Student: The target is an RNA polymerase sigma-70 domain-containing protein from Gracilibacteria bacterium.

Target sequence: MIEDNNTLRPDQFAEKNTLRKNLDMILNMLDDREAKIVKMRYGIDGPRYTLEQVGEEFNVTRERVRQIEQKVIQKLKEHAGLQKILGIEDDIAKMEQNQIKGKK

Starting minibinder: PSEEERERRLFRFMAELLREFLRIAERAGVTEEELEQIRNIFEFLAVIMFAASPKNRRFQRVFRRSFERLRRRIRREERRQ

A model of the two together, with the target as the first chain:
């Protein structure tokens, strides 16, 4: 295994780390099965799998996988603290200041 | 603030994050695996934030164009090697 010492600056590391941290917080809202389905369907930490391939892994139909995926997405969208967990509320305030300067 | 206004602000926030990532990728270089992971994460976040919204399709088109441009650049570098 070869490690690349082409290192990002500290602020670039913080931005990458923040994105991964937000992803981990979102995945921790799900049980292990739901989290694995999402990771397989979207190719997070591994290759991307079709609905059929995920169904084979969990011994369910592709339609059942699709239904589970849709329920997971709806659950996360409706989660009351999602924006707070991601830190988006503070960043929205910053973007509002930039919008005033950006003229629209 | 209306829900449409919050969605517009969220869309701009995601666009700014994408722009910043693309700047890092161009300056520091990104492997094809790293690009794919970031694209998948952004796609997932966009679905969560804009599910069932017409703005989700617009955001995904912007994503797609930016990622295709970067992918073409990586493929050109591979061809020269």
């Amino acid at each position: 295994m070869i490690e690349d010492n082409n290192t990002l600056r500290p602020d670039q590391f913080a931005e990458k780390n923040t994105l991964r941290k937000n992803l981990d917080m979102i995945l921790n809202m799900l049980d292990d099965r739901e989290a694995k389905i999402v990771k397989m369907r979207y190719g997070i930490d591994g290759p991307r799998y079709t609905l059929e391939q995920v169904g084979e892994e969990f011994n369910v139909t592709r339609e059942r996988v699709r239904q589970i995926e849709q329920k997971v997405i709806q659950k996360l969208k409706e989660h009351a603290g999602l924006q707070k967990i991601l830190g988006i509320e503070d960043d929205i305030a910053k973007m509002e200041q930039n919008q005033i300067k950006g003229k629209k | 603030p209306s829900e449409e206004e919050r969605e517009r602000r969220l869309f701009r926030f995601m666009a700014e994050l994408l722009r910043e990532f693309l700047r890092i990728a161009e300056r520091a270089g990104v492997t094809e695996e790293e690009l794919e992971q970031i694209r998948n994460i952004f796609e997932f976040l966009a679905v969560i934030m804009f599910a069932a919204s017409p703005k989700n399709r617009r955001f995904q088109r912007v994503f797609r164009r930016s990622f295709e441009r970067l992918r073409r650049r990586i493929r050109r570098e591979e061809r020269r090697q």

Tutor: Every structure and verdict on binding here comes from prediction, not measurement.

Student: What does N40Y do in the binder's second helix?

Tutor: The starting design has no reliable pose, so N40 has no contacts to assign. The mutant is a poorer predicted binder and is dropped. Its pose is also uncertain, leaving the decline unexplained.

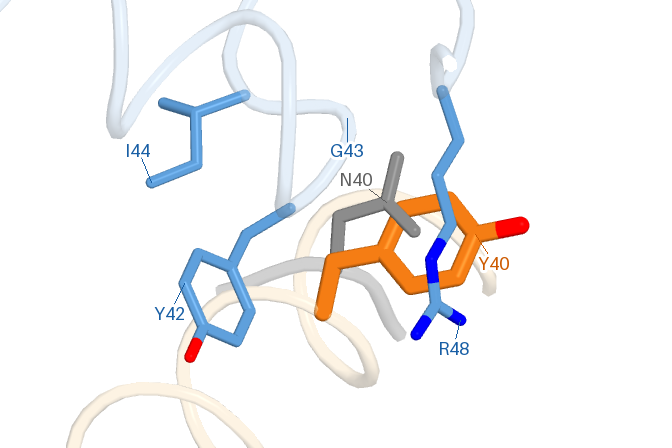
N40Y beside target Y42, G43, I44 and R48, with the old side chain gray, the new one orange and target residues blue. The close-ups each come from a single predicted structure, whose polar contacts are dashed; the description keeps to bonds found in a majority of the models.

Student: And N40Q, at the same position?

Tutor: Again, the asparagine's partners are unknown. Glutamine is expected to hurt too, so N40 stays. No dependable pose emerges to show why a longer amide fares worse.

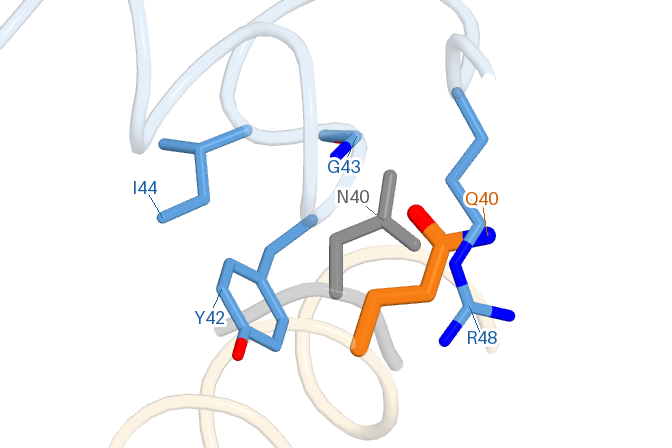
N40Q with target Y42, G43, I44 and R48.

Student: What about R6P in the first helix?

Tutor: R6 cannot be placed against the target either. Predicted binding is about the same, and the parent stands. Proline can disrupt a helix, but with the binder still unplaced, there is little to interpret.

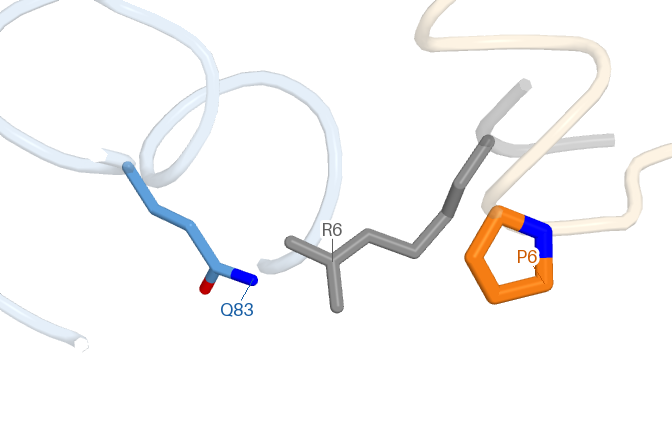
R6P with target Q83.

Student: Suppose R6Q and F21A are made together.

Tutor: Both sit in the first helix, with no trustworthy contacts beforehand. This mutant is a better predicted binder and becomes the parent. It has a defined pose, in which A21 grazes target L19 and Q6 has no consistent partner. Removing the bulky ring may let the helix settle against the target, though neither mutation can be credited separately.

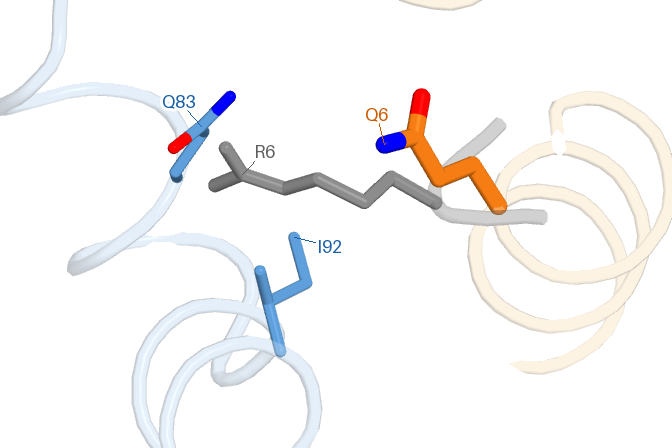
R6Q with target Q83 and I92.

Student: How does A51V fare?

Tutor: A51 lies in a loop, brushing target I73 and K77. The mutation is expected to enhance affinity and is carried forward. V51 itself makes no lasting contact, but binder E20 gains a hydrogen bond to target T18, and binder I48 packs against target I73. The benefit seems indirect, perhaps from how the helices sit.

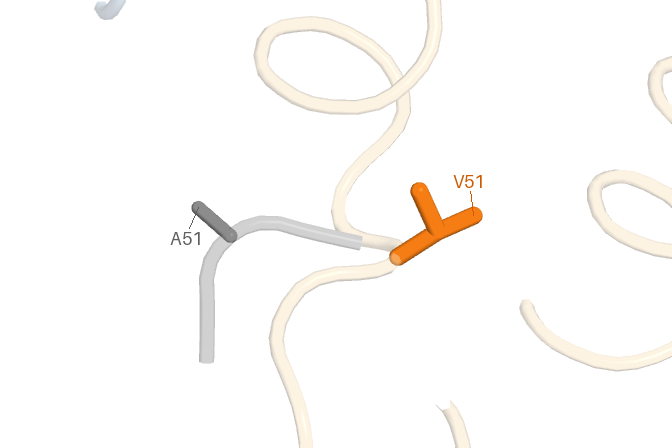
A51V, with no target residue near enough to draw.

Student: What happens with G29L?

Tutor: This loop glycine has no regular contact with the target. Leucine is expected to reduce affinity, so G29 remains. L29 finds no partner, and the pose shifts: binder F13 and L17 meet target N22, but binder L17 and E20 lose target T18, and binder Q37 stops packing against target I44. Glycine may permit a turn that leucine makes less easily.

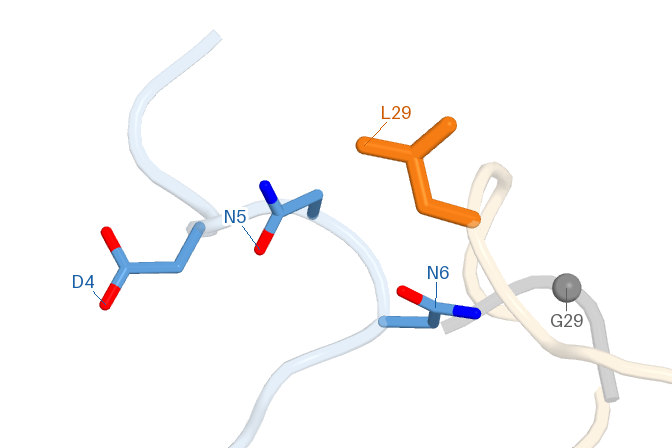
G29L with target D4, N5 and N6.

Student: What about A28V with E43R?

Tutor: A28, in the first helix, lightly touches target L8, while E43, in the second, forms a salt bridge with target R48. The pair leaves predicted affinity roughly unchanged and is not adopted. V28 rests against target F13, R43 puts a positive charge near target R48, and binder N40 loses its hydrogen bond to that arginine. Added packing might offset poorer electrostatics, or neither may matter much.

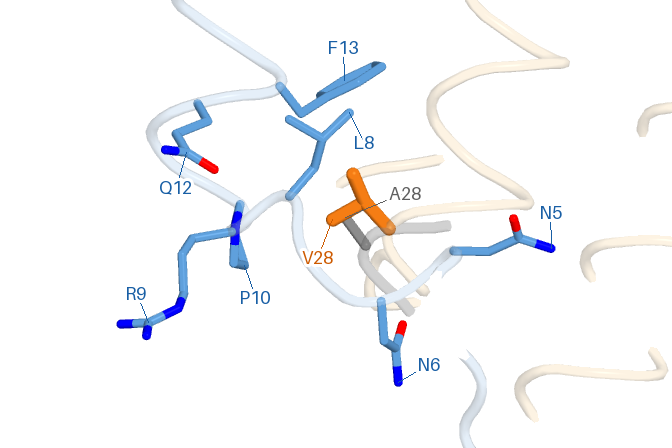
A28V with target residues including L8, P10 and F13.

Student: And Q37E in the second helix?

Tutor: Q37 hydrogen-bonds to the backbone of target G43 and D45 and lies against target I44. The mutant is a far poorer predicted binder and is discarded. It has no reliable pose. Glutamate is similar in shape but cannot donate hydrogen bonds as the amide does, and its charge probably sits badly beside backbone carbonyls and target D45.

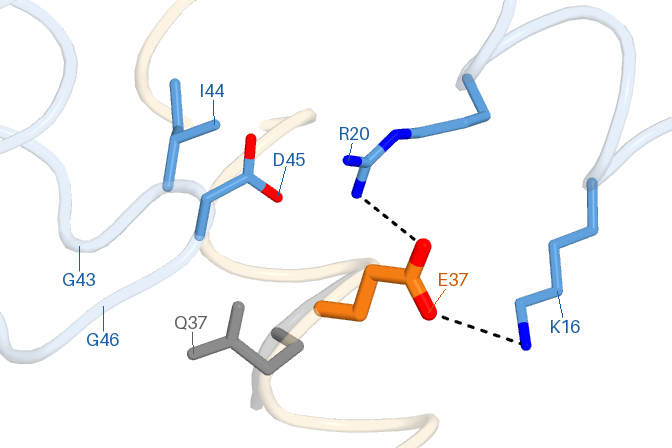
Q37E with target K16, R20 and G43 through G46.

Student: What does I38R do next door?

Tutor: I38 makes only glancing contact with target L19. Arginine is expected to hurt greatly, so the parent stays. The binder can no longer be placed with confidence. That light contact hardly explains so much, but a charge here may disturb the binder's own hydrophobic packing.

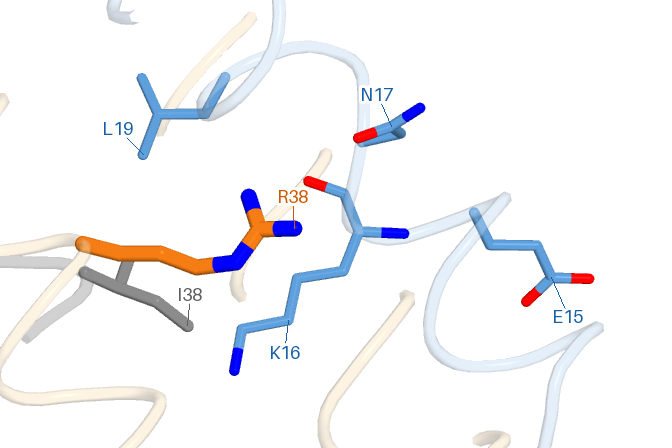
I38R with target E15, K16, N17 and L19.

Student: How about F42Q, a turn further along?

Tutor: F42 also just reaches target L19. The mutation is expected to reduce affinity sharply and is rejected. Q42 has no steady partner, and the binder shifts, losing the contacts of its L17 and E20 with target T18 and of its V47 with target I73. Binder F13 gains target I88 and binder E34 forms a salt bridge with target K16, but binder E20 nears the like-charged target E15. The ring may help brace the helices.

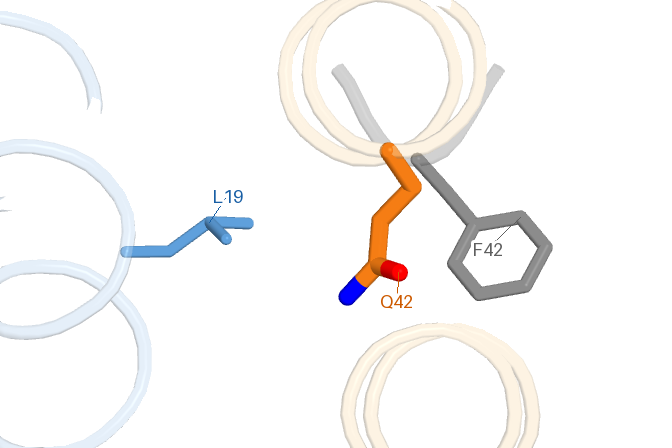
F42Q with target L19.

Student: What comes of R9A?

Tutor: R9, in the first helix, leans on target M95. Predicted binding hardly changes, and R9 is retained. A9 skims target I92 and M95, while binder I48 loses target I73. Neither the long side chain nor that lost contact appears essential.

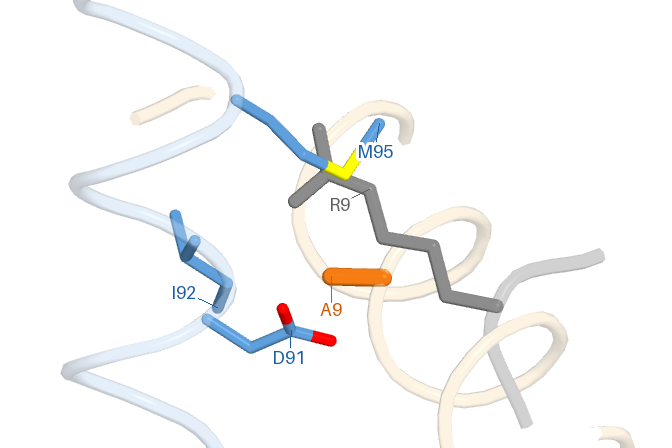
R9A with target D91, I92 and M95.

Student: And A21I?

Tutor: In this parent, A21 packs against target L19. Isoleucine makes a poorer predicted binder, so alanine stays. I21 still meets that leucine, but the pose moves, separating binder L17, E20 and I48 from target L19, T18 and I73, respectively. Binder F13 gains target I88 and D91, and binder N40 bonds to the backbone of target Y42. Together with the earlier phenylalanine, this suggests limited room at position 21.

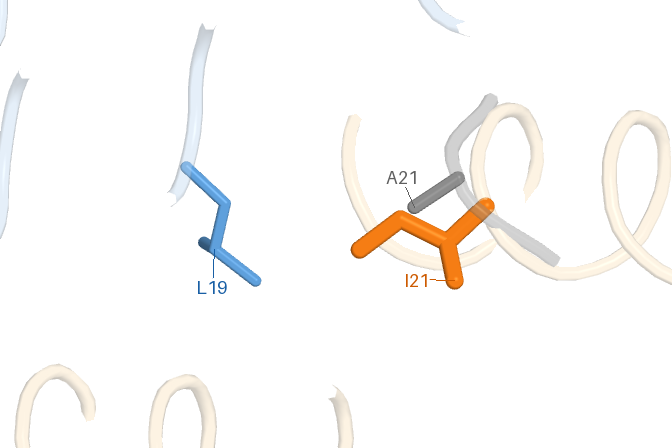
A21I with target L19.

Student: What if L10N and I24F are combined in the first helix?

Tutor: L10 rests on target I88, and I24 has no consistent partner. The combination is expected to help and becomes the parent. N10 hydrogen-bonds to target Q83, and F24 packs against target F13 and K16. Binder Q6 and F13 gain target Q83 and I88, respectively, while binder A21 and I48 lose target L19 and I73. The ring's longer reach or the new polar contact could be responsible, but their effects cannot be separated.

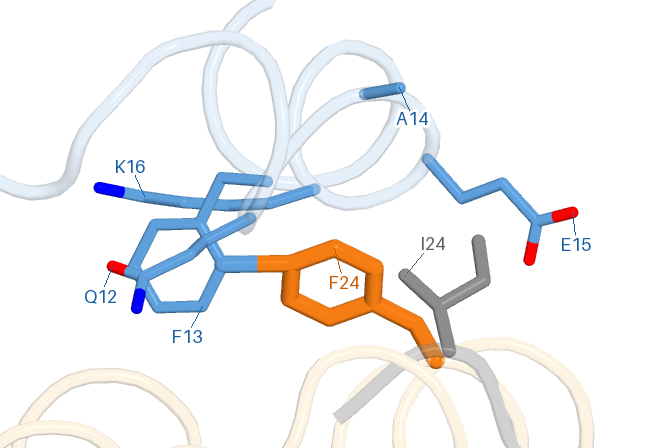
I24F with target Q12 through K16.

Student: What does F13A do on the binder?

Tutor: That first-helix ring lies against target L86 and I88. The mutant is a comparable predicted binder, and the parent is kept. A13 still contacts target I88, although binder Q6 and N10 lose target Q83, and binder Q37 loses a hydrogen bond to the backbone of target G46. A large side chain seems optional here.

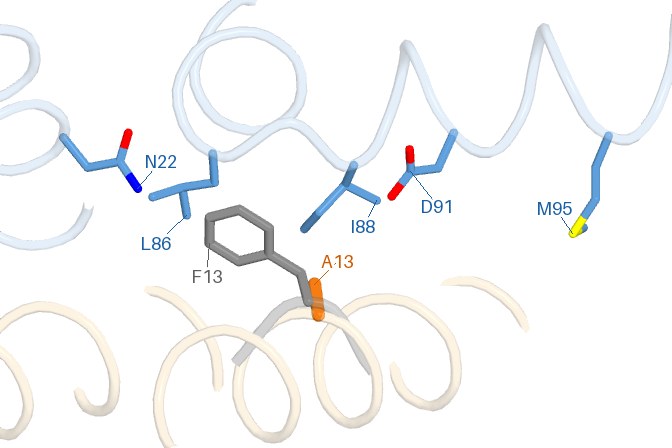
F13A with target N22, L86, I88, D91 and M95.

Student: And F44P?

Tutor: F44 extends from the second helix into a cluster of target L23, I26, V38, Y42 and I44. Proline is expected to hurt severely and is not kept. No credible pose remains. Proline removes the ring from this hydrophobic pocket and lacks the backbone hydrogen a helix needs, so both packing and fold may suffer.

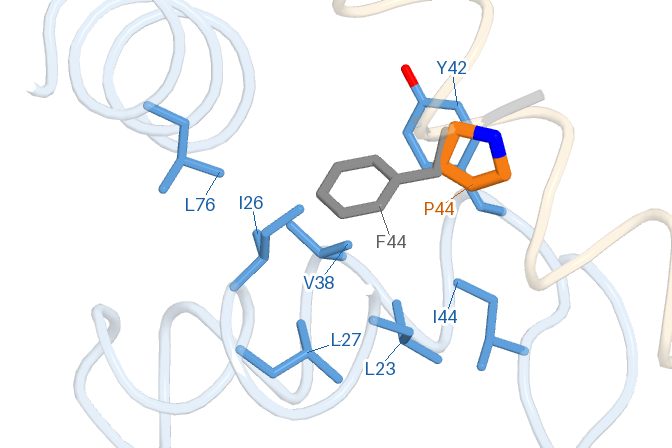
F44P with target residues including L23, I26, V38, Y42 and I44.

Student: How does the neighboring L45I turn out?

Tutor: L45 sits against target L19. Isoleucine is expected to enhance affinity, making this the new parent. I45 packs against target N22 and I26 instead. Binder N10 loses its hydrogen bond to target Q83, and binder F24 and V30 lose target K16 and F13, respectively. Branching closer to the backbone probably fits this surface better while keeping it hydrophobic.

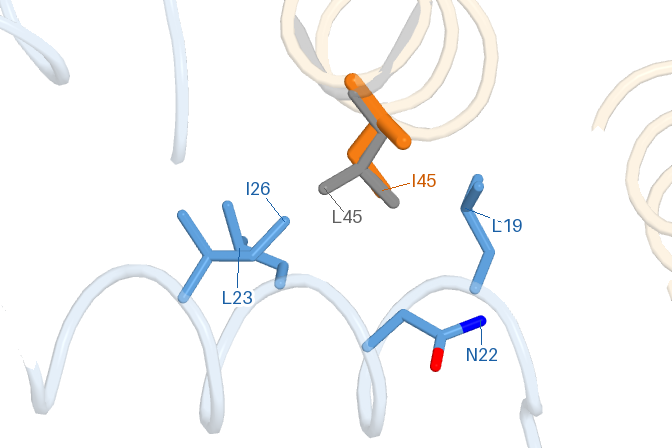
L45I with target L19, N22, L23 and I26.

Student: What about I48D?

Tutor: I48, late in the second helix, contacts target I26 and L76. The result is a much poorer predicted binder, so I48 stays. The mutant has no dependable pose, plausibly because burying a carboxylate among nonpolar side chains strips away its water without supplying a partner.

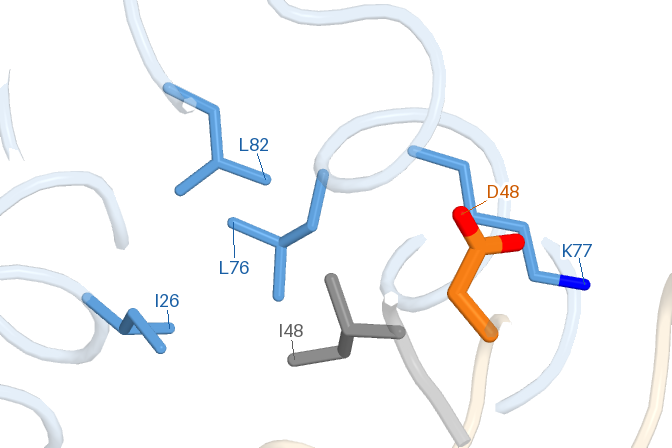
I48D with target I26, L76, K77 and L82.

Student: And I38R together with I48V?

Tutor: In this parent, I38 packs against target L19, and I48 against target I26 and L76. The pair is expected to reduce affinity greatly and is set aside. The pose again becomes uncertain. I38R alone did similar damage earlier and is the likelier cause, so whether valine is tolerated at position 48 remains open.

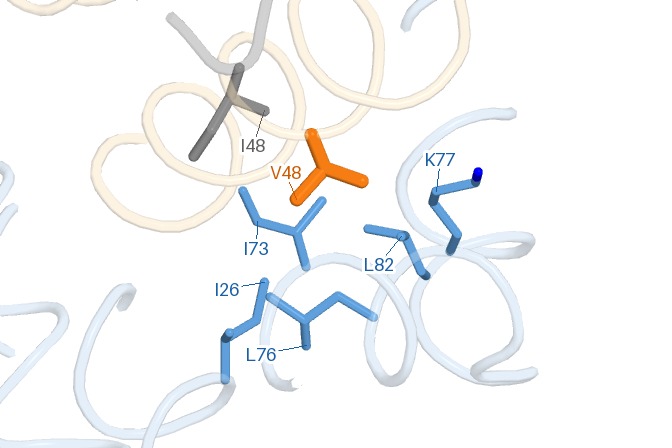
I48V with target I26, I73, L76, K77 and L82.

Student: Which design comes out best overall?

Tutor: The one carrying R6Q, L10N, F21A, I24F, L45I and A51V. It is a far better predicted binder than the start, with a confidently modelled interface.

Its sequence: PSEEEQERRNFRFMAELLREALRFAERAGVTEEELEQIRNIFEFIAVIMFVASPKNRRFQRVFRRSFERLRRRIRREERRQ

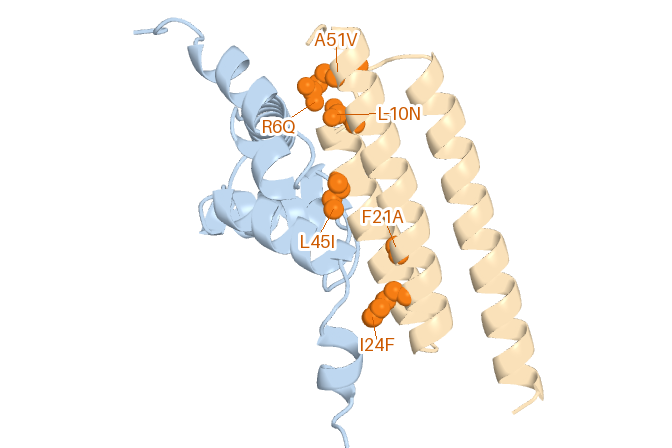
The whole final complex, with the target pale blue, the binder pale orange and side chains that differ from the start as orange spheres.

Student: So what does this target want from a binder?

Tutor: The predictions favor a hydrophobic face on the second helix. Binder F44 occupies the pocket of target L23, I26, V38, Y42 and I44. Binder I38, I41 and F42 gather around target L19, helped by L17 from the first helix. Isoleucine is preferred to leucine at binder position 45, against target N22 and I26. Binder V47, I48 and M49 extend the packing across target I73, L76, L82, L86 and I88.

Beside that face, the modelled interface is polar. Binder Q37 offers a neutral amide to the backbone of target G43 and D45, and binder N40 hydrogen-bonds to target G43 and R48. The salt bridge from binder E43 to target R48 is less clearly needed. On the first helix, the favored designs have a small residue at 21 and an aromatic one at 24, though each arrives with a second mutation, while positions 9 and 13 tolerate alanine.

The predictions argue against glutamate at binder position 37, charged or polar replacements at 38, 42 and 48, proline at 44, and added bulk at 21 or the loop glycine at 29, even where the original residue makes little or no contact with the target.